# Designing a minibinder for UPF0122 protein DEA44_10915

The target is UPF0122 protein DEA44_10915 from Bacillota.

Target sequence: MIEKVARITLLLDFYGGLLTEKQQLCLELHYNQDLSLAEIAETFTVSRQAVHDILKRAENLLEDYEARLGLLERFLRNRHVLSQVLARMKDISAKMTGASQIALQTEIDDLRLLLEKMIEEE

Starting binder: MSVEELRKLKKEIMEKLPKLFGVLDDILEELDDEDDDDSEEEKEDVEALKKELRELRKKAKEYIDLLIIRQGNKEKRARRRNRRNN

Co-folded model of the target and the binder:
């Protein structure tokens, strides 16, 4: 489970291209740059209620896209599963003996380092 | 990491996997020539590693593809902000 600000930020990363430019900008200003509704309203020369309505509509669209497509859920799950698979591979290779253990462990460590770069991109 | 750097990382990972499968298959072939209890146990471990490696291949491809999508969208938004400020 992640907090709402983090969730909306990630949903915007995946689905923001499906929103209007105004919706994207309002979400970025509010959630990424921490502007209040009043500050955004001044920026766009609209009422606070109009900003509220834009944000609410945009947030609902992001959640609707996620309900249908599941990209954020898949993203978080795949990171977790990758970490678990790497741990199991390390455990299995550690039980092996002889020359096959040394060569195999070297290759697994090389792969692990590459995957850790990918996982640490967050 | 940029989209280009992520695509390069994806290529490196995906190229490493066939080599590792090859190492595992070579080990299995050598173990088939032995007929003691230690070789049978090690064969089971190698088969378990192959199963895990197949899962890793699937999940790594899916995850890095999602990273590339996310990063591509972030870069597109940054370019749009720059155009608005200019």
């Amino acid at each position: 489970m992640i907090e709402k600000v983090a969730r909306i930020t990630l949903l915007l990363d995946f689905y923001g291209g499906l929103l209007t430019e105004k919706q994207q900008l309002c979400l970025e200003l509010h959630y990424n740059q921490d502007l209040s509704l009043a500050e955004i309203a001044e920026t766009f020369t609209v009422s606070r209620q109009a900003v509220h309505d834009i944000l609410k509509r945009a947030e609902n669209l992001l959640e609707d896209y996620e309900a249908r497509l599941g990209l954020l859920e898949r993203f978080l799950r795949n990171r977790h599963v990758l970490s678990q698979v790497l741990a199991r591979m390390k455990d299995i290779s550690a039980k092996m003996t002889g020359a096959s253990q040394i060569a195999l462990q070297t290759e697994i460590d090389d792969l692990r380092l590459l995957l850790e770069k990918m996982i640490e991109e967050e | 990491m940029s989209v280009e750097e992520l695509r390069k990382l994806k290529k490196e990972i995906m190229e490493k996997l066939p080599k590792l499968f090859g190492v595992l298959d070579d080990i299995l072939e050598e173990l088939d020539d032995e007929d003691d209890d230690d070789s049978e146990e090690e064969k089971e471990d190698v088969e378990a590693l192959k199963k895990e490696l197949r899962e890793l291949r699937k999940k790594a491809k899916e995850y890095i593809d999602l990273l590339i999508i996310r990063q591509g969208n972030k870069e597109k938004r940054a370019r749009r902000r720059n155009r608005r400020n200019n």

All structures and binding outcomes here are computed predictions, not measurements.

## Contacts along the two binder helices

Trial 1 introduces L49I/R81K into the binder and leaves its predicted affinity about the same. Binder L49, on the second helix, lies against target M89, I92 and L104; the branched isoleucine keeps I92 and meets S93 instead of the others. Farther along, lysine at position 81 loses the arginine's salt bridge to target E28. Neither original side chain seems essential, and the starting design remains the current lead.

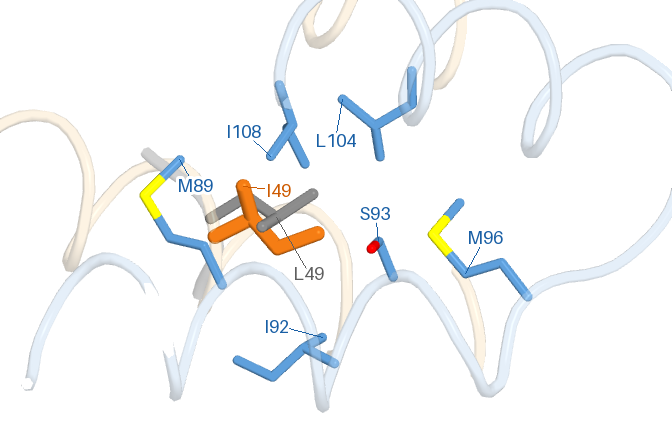
L49I beside target M89, I92, S93 and L104, with the old side chain gray, the new one orange and target residues blue. Only one of the repeated predictions is pictured each time, with dashes for its possible hydrogen bonds; the text follows the consensus of the predictions, so the two can differ.

In trial 2, the L66F/R77I change decreases predicted affinity and is dropped. Phenylalanine at position 66 keeps the leucine's contacts with target F14, R74 and F75 but loses L71. Binder R77 forms salt bridges with target D13 and E28 and a hydrogen bond to the L12 backbone, whereas isoleucine only rests against G16. A poorly fitting ring, the lost polar bonds or both could be responsible.

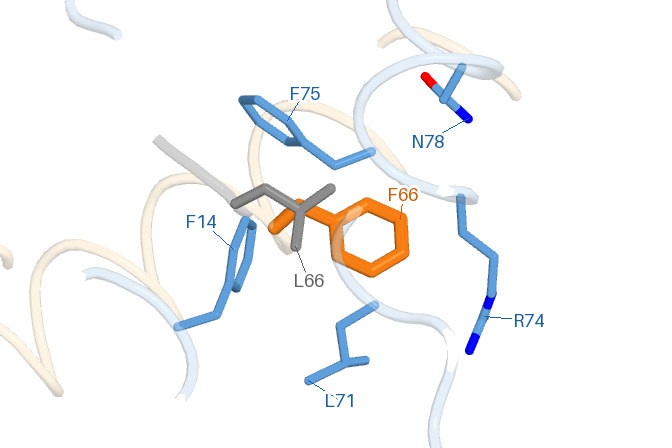
L66F with target F14, L71, R74 and F75.

The predicted effect of E12M/I69L in trial 3, judged against the current lead, is neutral. On the first helix, methionine settles against target L114, which the glutamate only grazes. Position 69 stays at the margin of target F14 with either side chain. The added hydrophobic contact brings no evident benefit, and the pair is not kept.

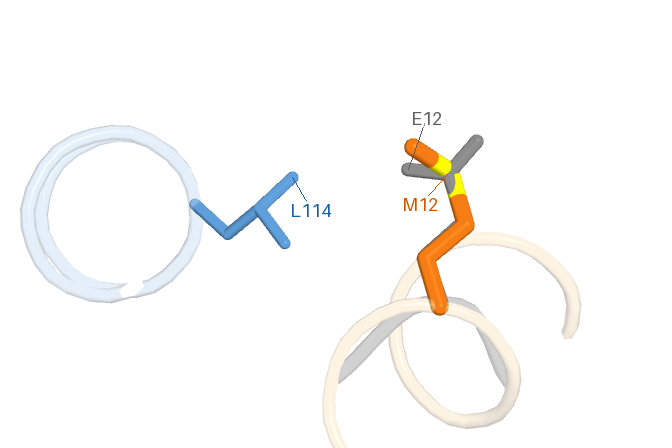
E12M next to target L114.

Introducing E12Q/L49N in trial 4 leaves modelled affinity essentially unchanged. Glutamine also reaches target L114. The polar asparagine at position 49 retains only target I92, and the nearby salt bridge from binder D45 to target K95 disappears. Position 49 appears more forgiving than its hydrophobic surroundings suggest. The starting design stays in place.

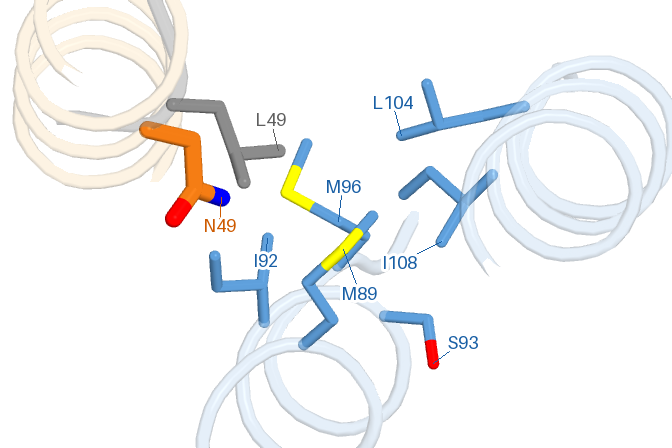
L49N among target M89, I92 and L104.

Trial 5 makes the K16G/R70L change, which lowers predicted affinity and is discarded. Glycine removes the salt bridges from binder K16 to target E107 and D110, along with its contact with L111. Leucine at position 70 keeps target D13 and F14 and adds F75, but puts a purely nonpolar group beside an aspartate. That mismatch may be costly, as may glycine's tendency to loosen a helix; the pair cannot separate them.

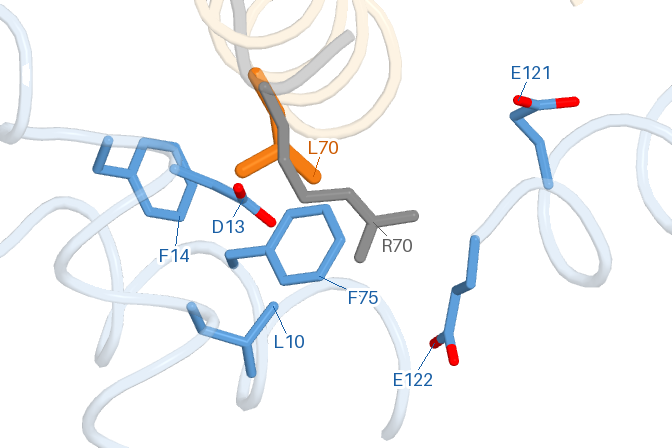
R70L near target D13, F14 and F75.

## The surface around target F14, F75 and M118

In trial 6, the predicted effect of Y63F/L67A on binding is an improvement, and this design becomes the current lead. Phenylalanine keeps the tyrosine's contacts with target F75, R79, L82, M118 and I119, giving up N78 and a hydrogen bond to E122. One turn along, alanine withdraws from target M118 and E121 and only brushes F75. Meanwhile, binder L6 and I13 gain contacts with target M118 and L111, respectively. Less bulk may let the helices seat better, although neither replacement can be credited alone.

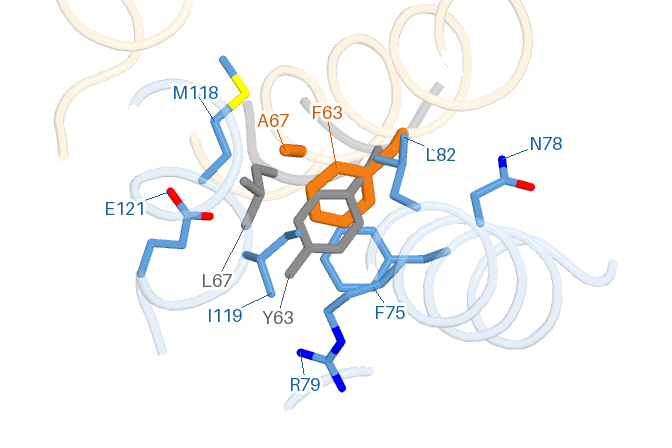
Y63F/L67A with target F75, R79, L82, M118, I119 and E121.

Introducing A60L/K74L in trial 7 decreases the computed affinity, so both are left behind. Binder A60 sits against target L82. The larger leucine meets L115 instead, and neighboring binder L56 loses target L111, which suggests crowding. Position 74 still touches target D13 but no longer offers it a positive charge. Either effect could contribute.

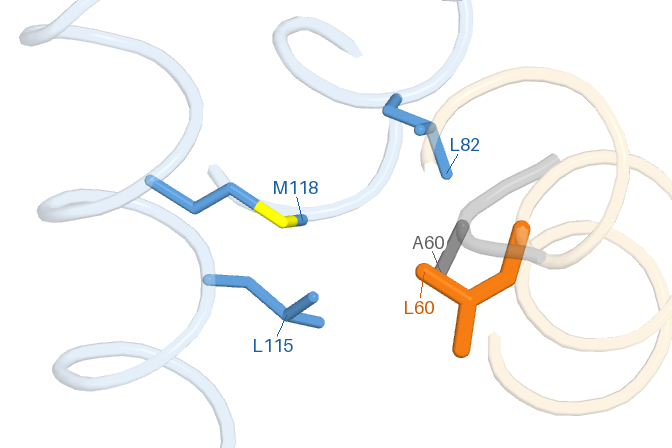
A60L among target L82, L115 and M118.

The F63H/R70Y change in trial 8 does not appreciably alter predicted affinity. Histidine keeps most of the phenylalanine's neighbors and hydrogen-bonds to target E122 and the F75 backbone. Tyrosine at position 70 loses the salt bridges that arginine makes to target D13 and E122 in the current lead, while lying against D13, F14 and F75. Gains and losses may offset each other, but a charge at position 70 is evidently not obligatory. The pair is not adopted.

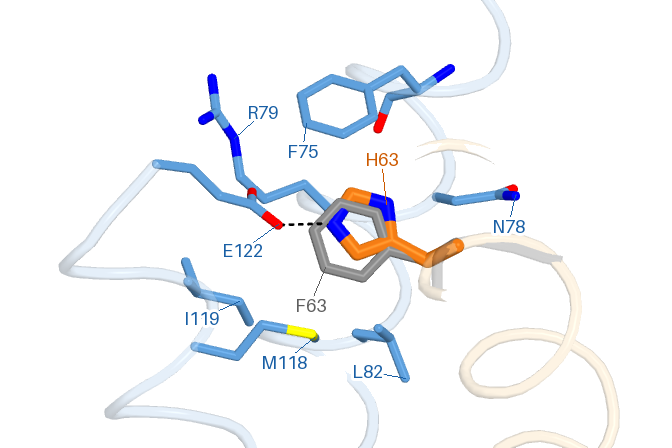
F63H with target F75, N78, L82, M118 and E122.

Judged against the current lead, F63Y/K74R in trial 9 is predicted to be neutral and is not retained. Tyrosine recovers target N78 and the hydrogen bond to E122, while arginine touches target D13 much as lysine does. Because the hydroxyl returns without an evident penalty, L67A becomes the likelier source of the gain in trial 6, though it has not been isolated.

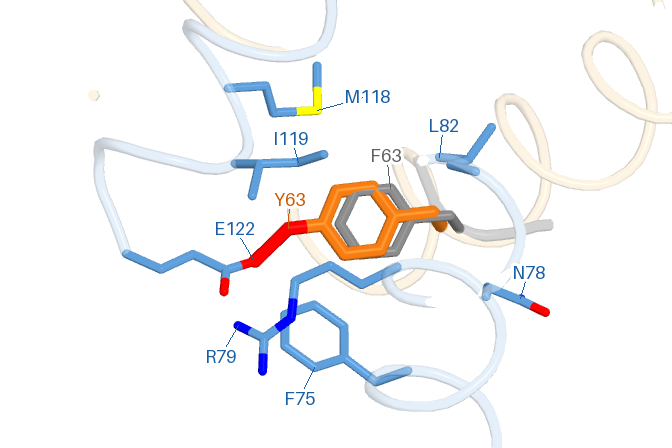
F63Y beside target F75, N78, M118 and E122.

Introducing K10R/R70K in trial 10 leaves the expected affinity where it was. Position 10 goes from skimming target M118 to making no lasting contact. Lysine at position 70 keeps target L10, D13 and F14 and the E122 salt bridge, adds F75, and loses the bridge to D13. It appears to be an adequate stand-in for arginine, and the current lead is unchanged.

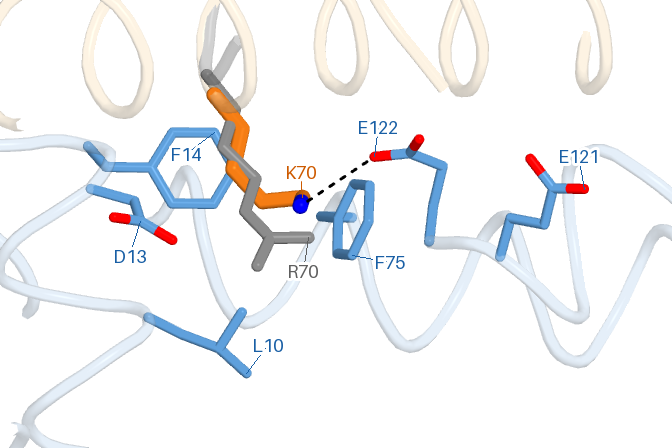
R70K with target L10, D13, F14, F75 and E122.

## Polar borders and the adjoining helical face

In trial 11, the D45L/R77K change makes no clear difference to predicted affinity. Leucine trades the salt bridge with target K95 for nonpolar contact with I92, K95 and M96. Lysine at binder position 77 keeps the bridge to target E28 but loses D13 and L12. The arginine's full network therefore seems dispensable in this combination. Neither replacement carries forward.

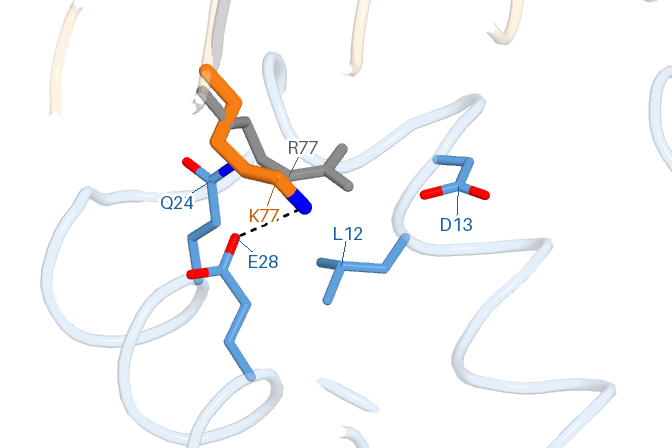
R77K near target L12, D13 and E28.

The computed effect of L24I/K59R in trial 12 is an improvement over the current lead, which this design now replaces. Isoleucine on the first helix touches target L104, just as leucine does. Arginine at position 59 keeps target V81, adds L82 and hydrogen-bonds to N78, although, like the lysine, it lies near the positive charge of target R77. Elsewhere, binder L49 gains target L104 and binder I69 gains F14. The arginine's reach or a subtle repacking around I24 could account for the result.

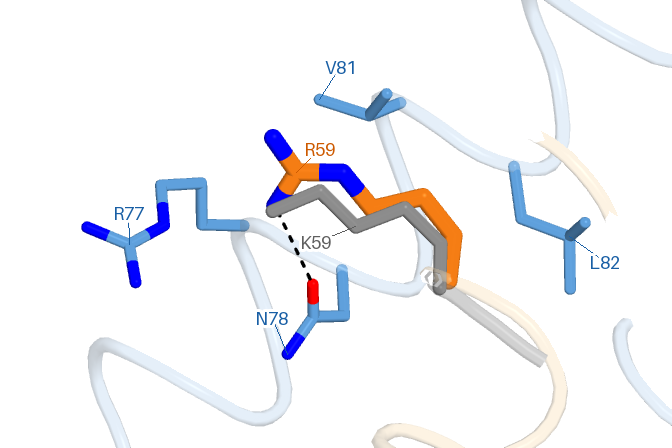
K59R with target R77, N78, V81 and L82.

Introducing E42Q/F63Y in trial 13 leaves predicted affinity much as before. Binder E42 only skirts target T97, G98 and Q101, whereas glutamine hydrogen-bonds to Q101. Tyrosine at position 63 gains target L82 and loses E122, preserving the other contacts of the ring. The new hydrogen bond may add little because water competes well at an interface edge. The current lead stands.

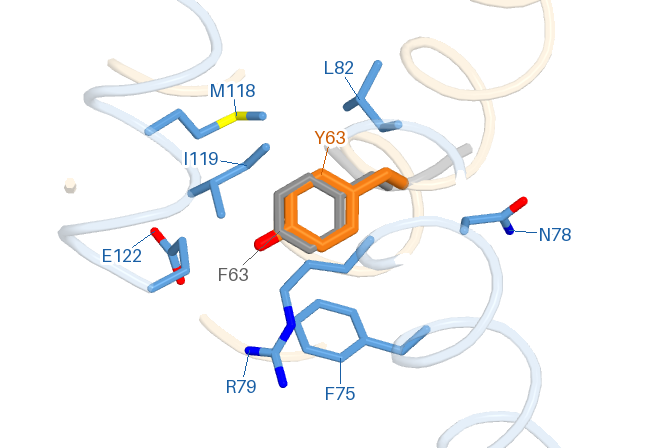
F63Y among target F75, R79, L82, M118 and E122.

The K19S/E42Q change in trial 14 does not noticeably shift modelled affinity and is set aside. Neither lysine nor serine at position 19 holds any persistent contact with the target. Q42 again hydrogen-bonds to target Q101, so this bond has now appeared in two different pairings without a predicted benefit.

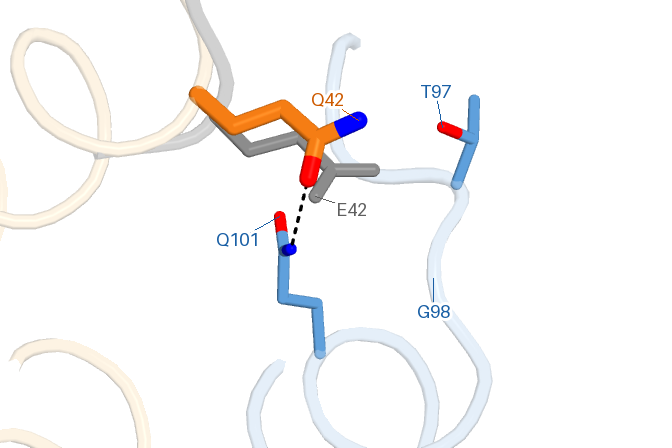
E42Q next to target T97, G98 and Q101.

For K16Q/D45T in trial 15, the predicted effect on binding is neutral, and the current lead is kept. Binder K16 by now only grazes target E107, and glutamine is similarly peripheral. Threonine at position 45 gives up the salt bridge to target K95 and sits loosely near I92, K95 and M96. As with leucine here, losing that bridge seems to cost little.

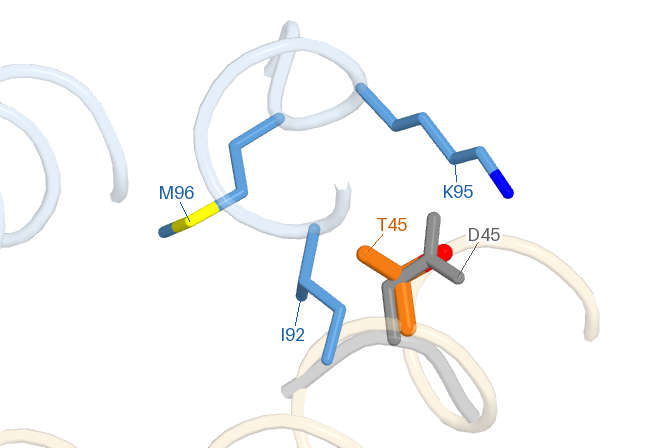
D45T beside target I92, K95 and M96.

## Side chains facing target L111, Q24, N78 and F75

Introducing L20F/R77M in trial 16 leaves computed affinity about level. Binder L20 touches target E107, and phenylalanine extends to M89, I108 and L111 as well, although binder I13 and V23 lose contacts. Methionine at position 77 forfeits the salt bridges to target D13 and E28 but lies along L12, D13, G16 and Q24. Its flexible chain may suit this surface better than the branched isoleucine of trial 2, or F66 may have caused that decline. The pair is not kept.

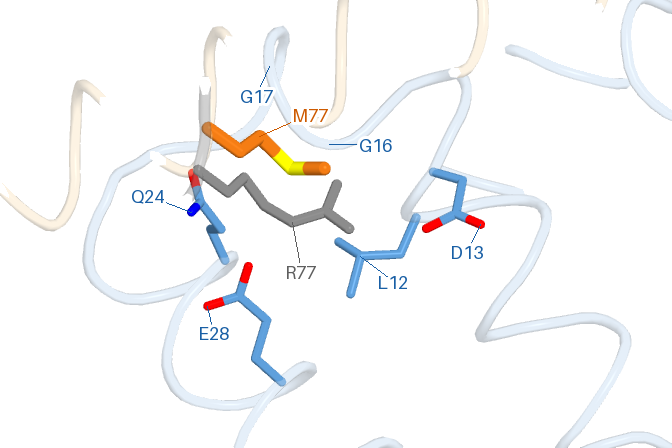
R77M with target L12, D13, G16, Q24 and E28.

In trial 17, the K19S/R59K change does not meaningfully alter predicted affinity. Position 19 again stays clear of the target. The restored lysine hydrogen-bonds to target N78 and touches V81 and L82, reproducing most of the arginine's role. This weakens the case for crediting R59 in trial 12 and points tentatively toward I24, whose own contact does not explain the gain. The current lead keeps its arginine.

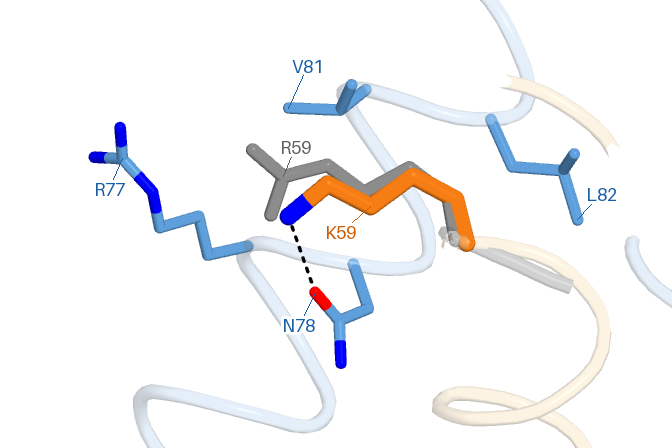
R59K near target R77, N78, V81 and L82.

Against the current lead, the expected effect of K16Q/F63Y in trial 18 is neutral, and neither replacement is retained. Glutamine loses the lysine's faint contact with target E107. Tyrosine again exchanges target E122 for L82 while holding F75, R79, M118 and I119. The ring, more than its hydroxyl, appears to define this position's role.

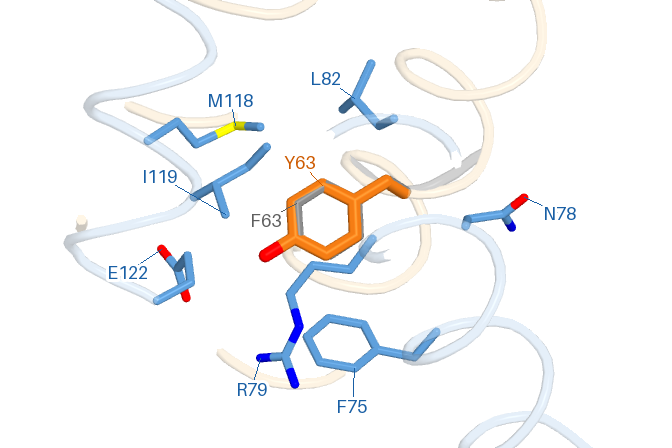
F63Y with target F75, R79, L82, M118 and I119.

## What the target wants from a binder

The best design overall comes from trial 12 and carries L24I/K59R/Y63F/L67A. It is predicted to bind better than the starting design, with a confidently modelled interface.

Final binder: MSVEELRKLKKEIMEKLPKLFGVIDDILEELDDEDDDDSEEEKEDVEALKKELRELRKRAKEFIDLAIIRQGNKEKRARRRNRRNN

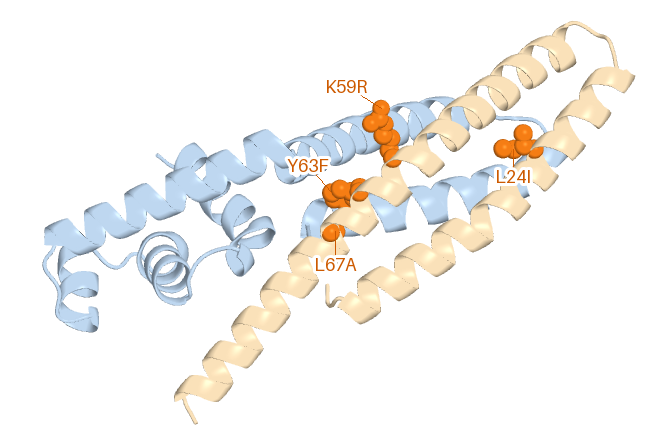
The final complex, with the target pale blue, the binder pale orange and side chains that differ from the start shown as orange spheres.

The predictions favor two helices presenting a largely hydrophobic face. On the first, binder L6, L9 and I13 cover target L111, L114, L115 and M118, while V23, I24 and I27 gather around target L104. On the second, binder L49 and L56 meet target M89, I92, L111 and L115. Of these positions, only 24 and 49 are varied, and 49 tolerates even asparagine.

Binder position 63 holds a ring against target F75, R79, M118 and I119, with phenylalanine, tyrosine and histidine all accommodated. Around it, the favored arrangement is alanine at 60 and 67 and leucine at 66. Greater bulk at these positions is best avoided, bearing in mind that all the evidence comes from paired replacements.

At the polar borders, the best-scoring arrangement places a long basic side chain at binder position 59, beside target N78, and basic residues at 70, 74 and 77, facing target D13 and E28. Individual salt bridges appear negotiable: tyrosine at 70 and methionine at 77 are tolerated. However, leucine at 70 or 74, isoleucine at 77 and glycine at 16 each occur in a pair with weaker predicted binding. Extra contacts from binder positions 12, 20, 42 and 45 bring no predicted gain, so the results favor a close fit along the hydrophobic face over simply adding contacts.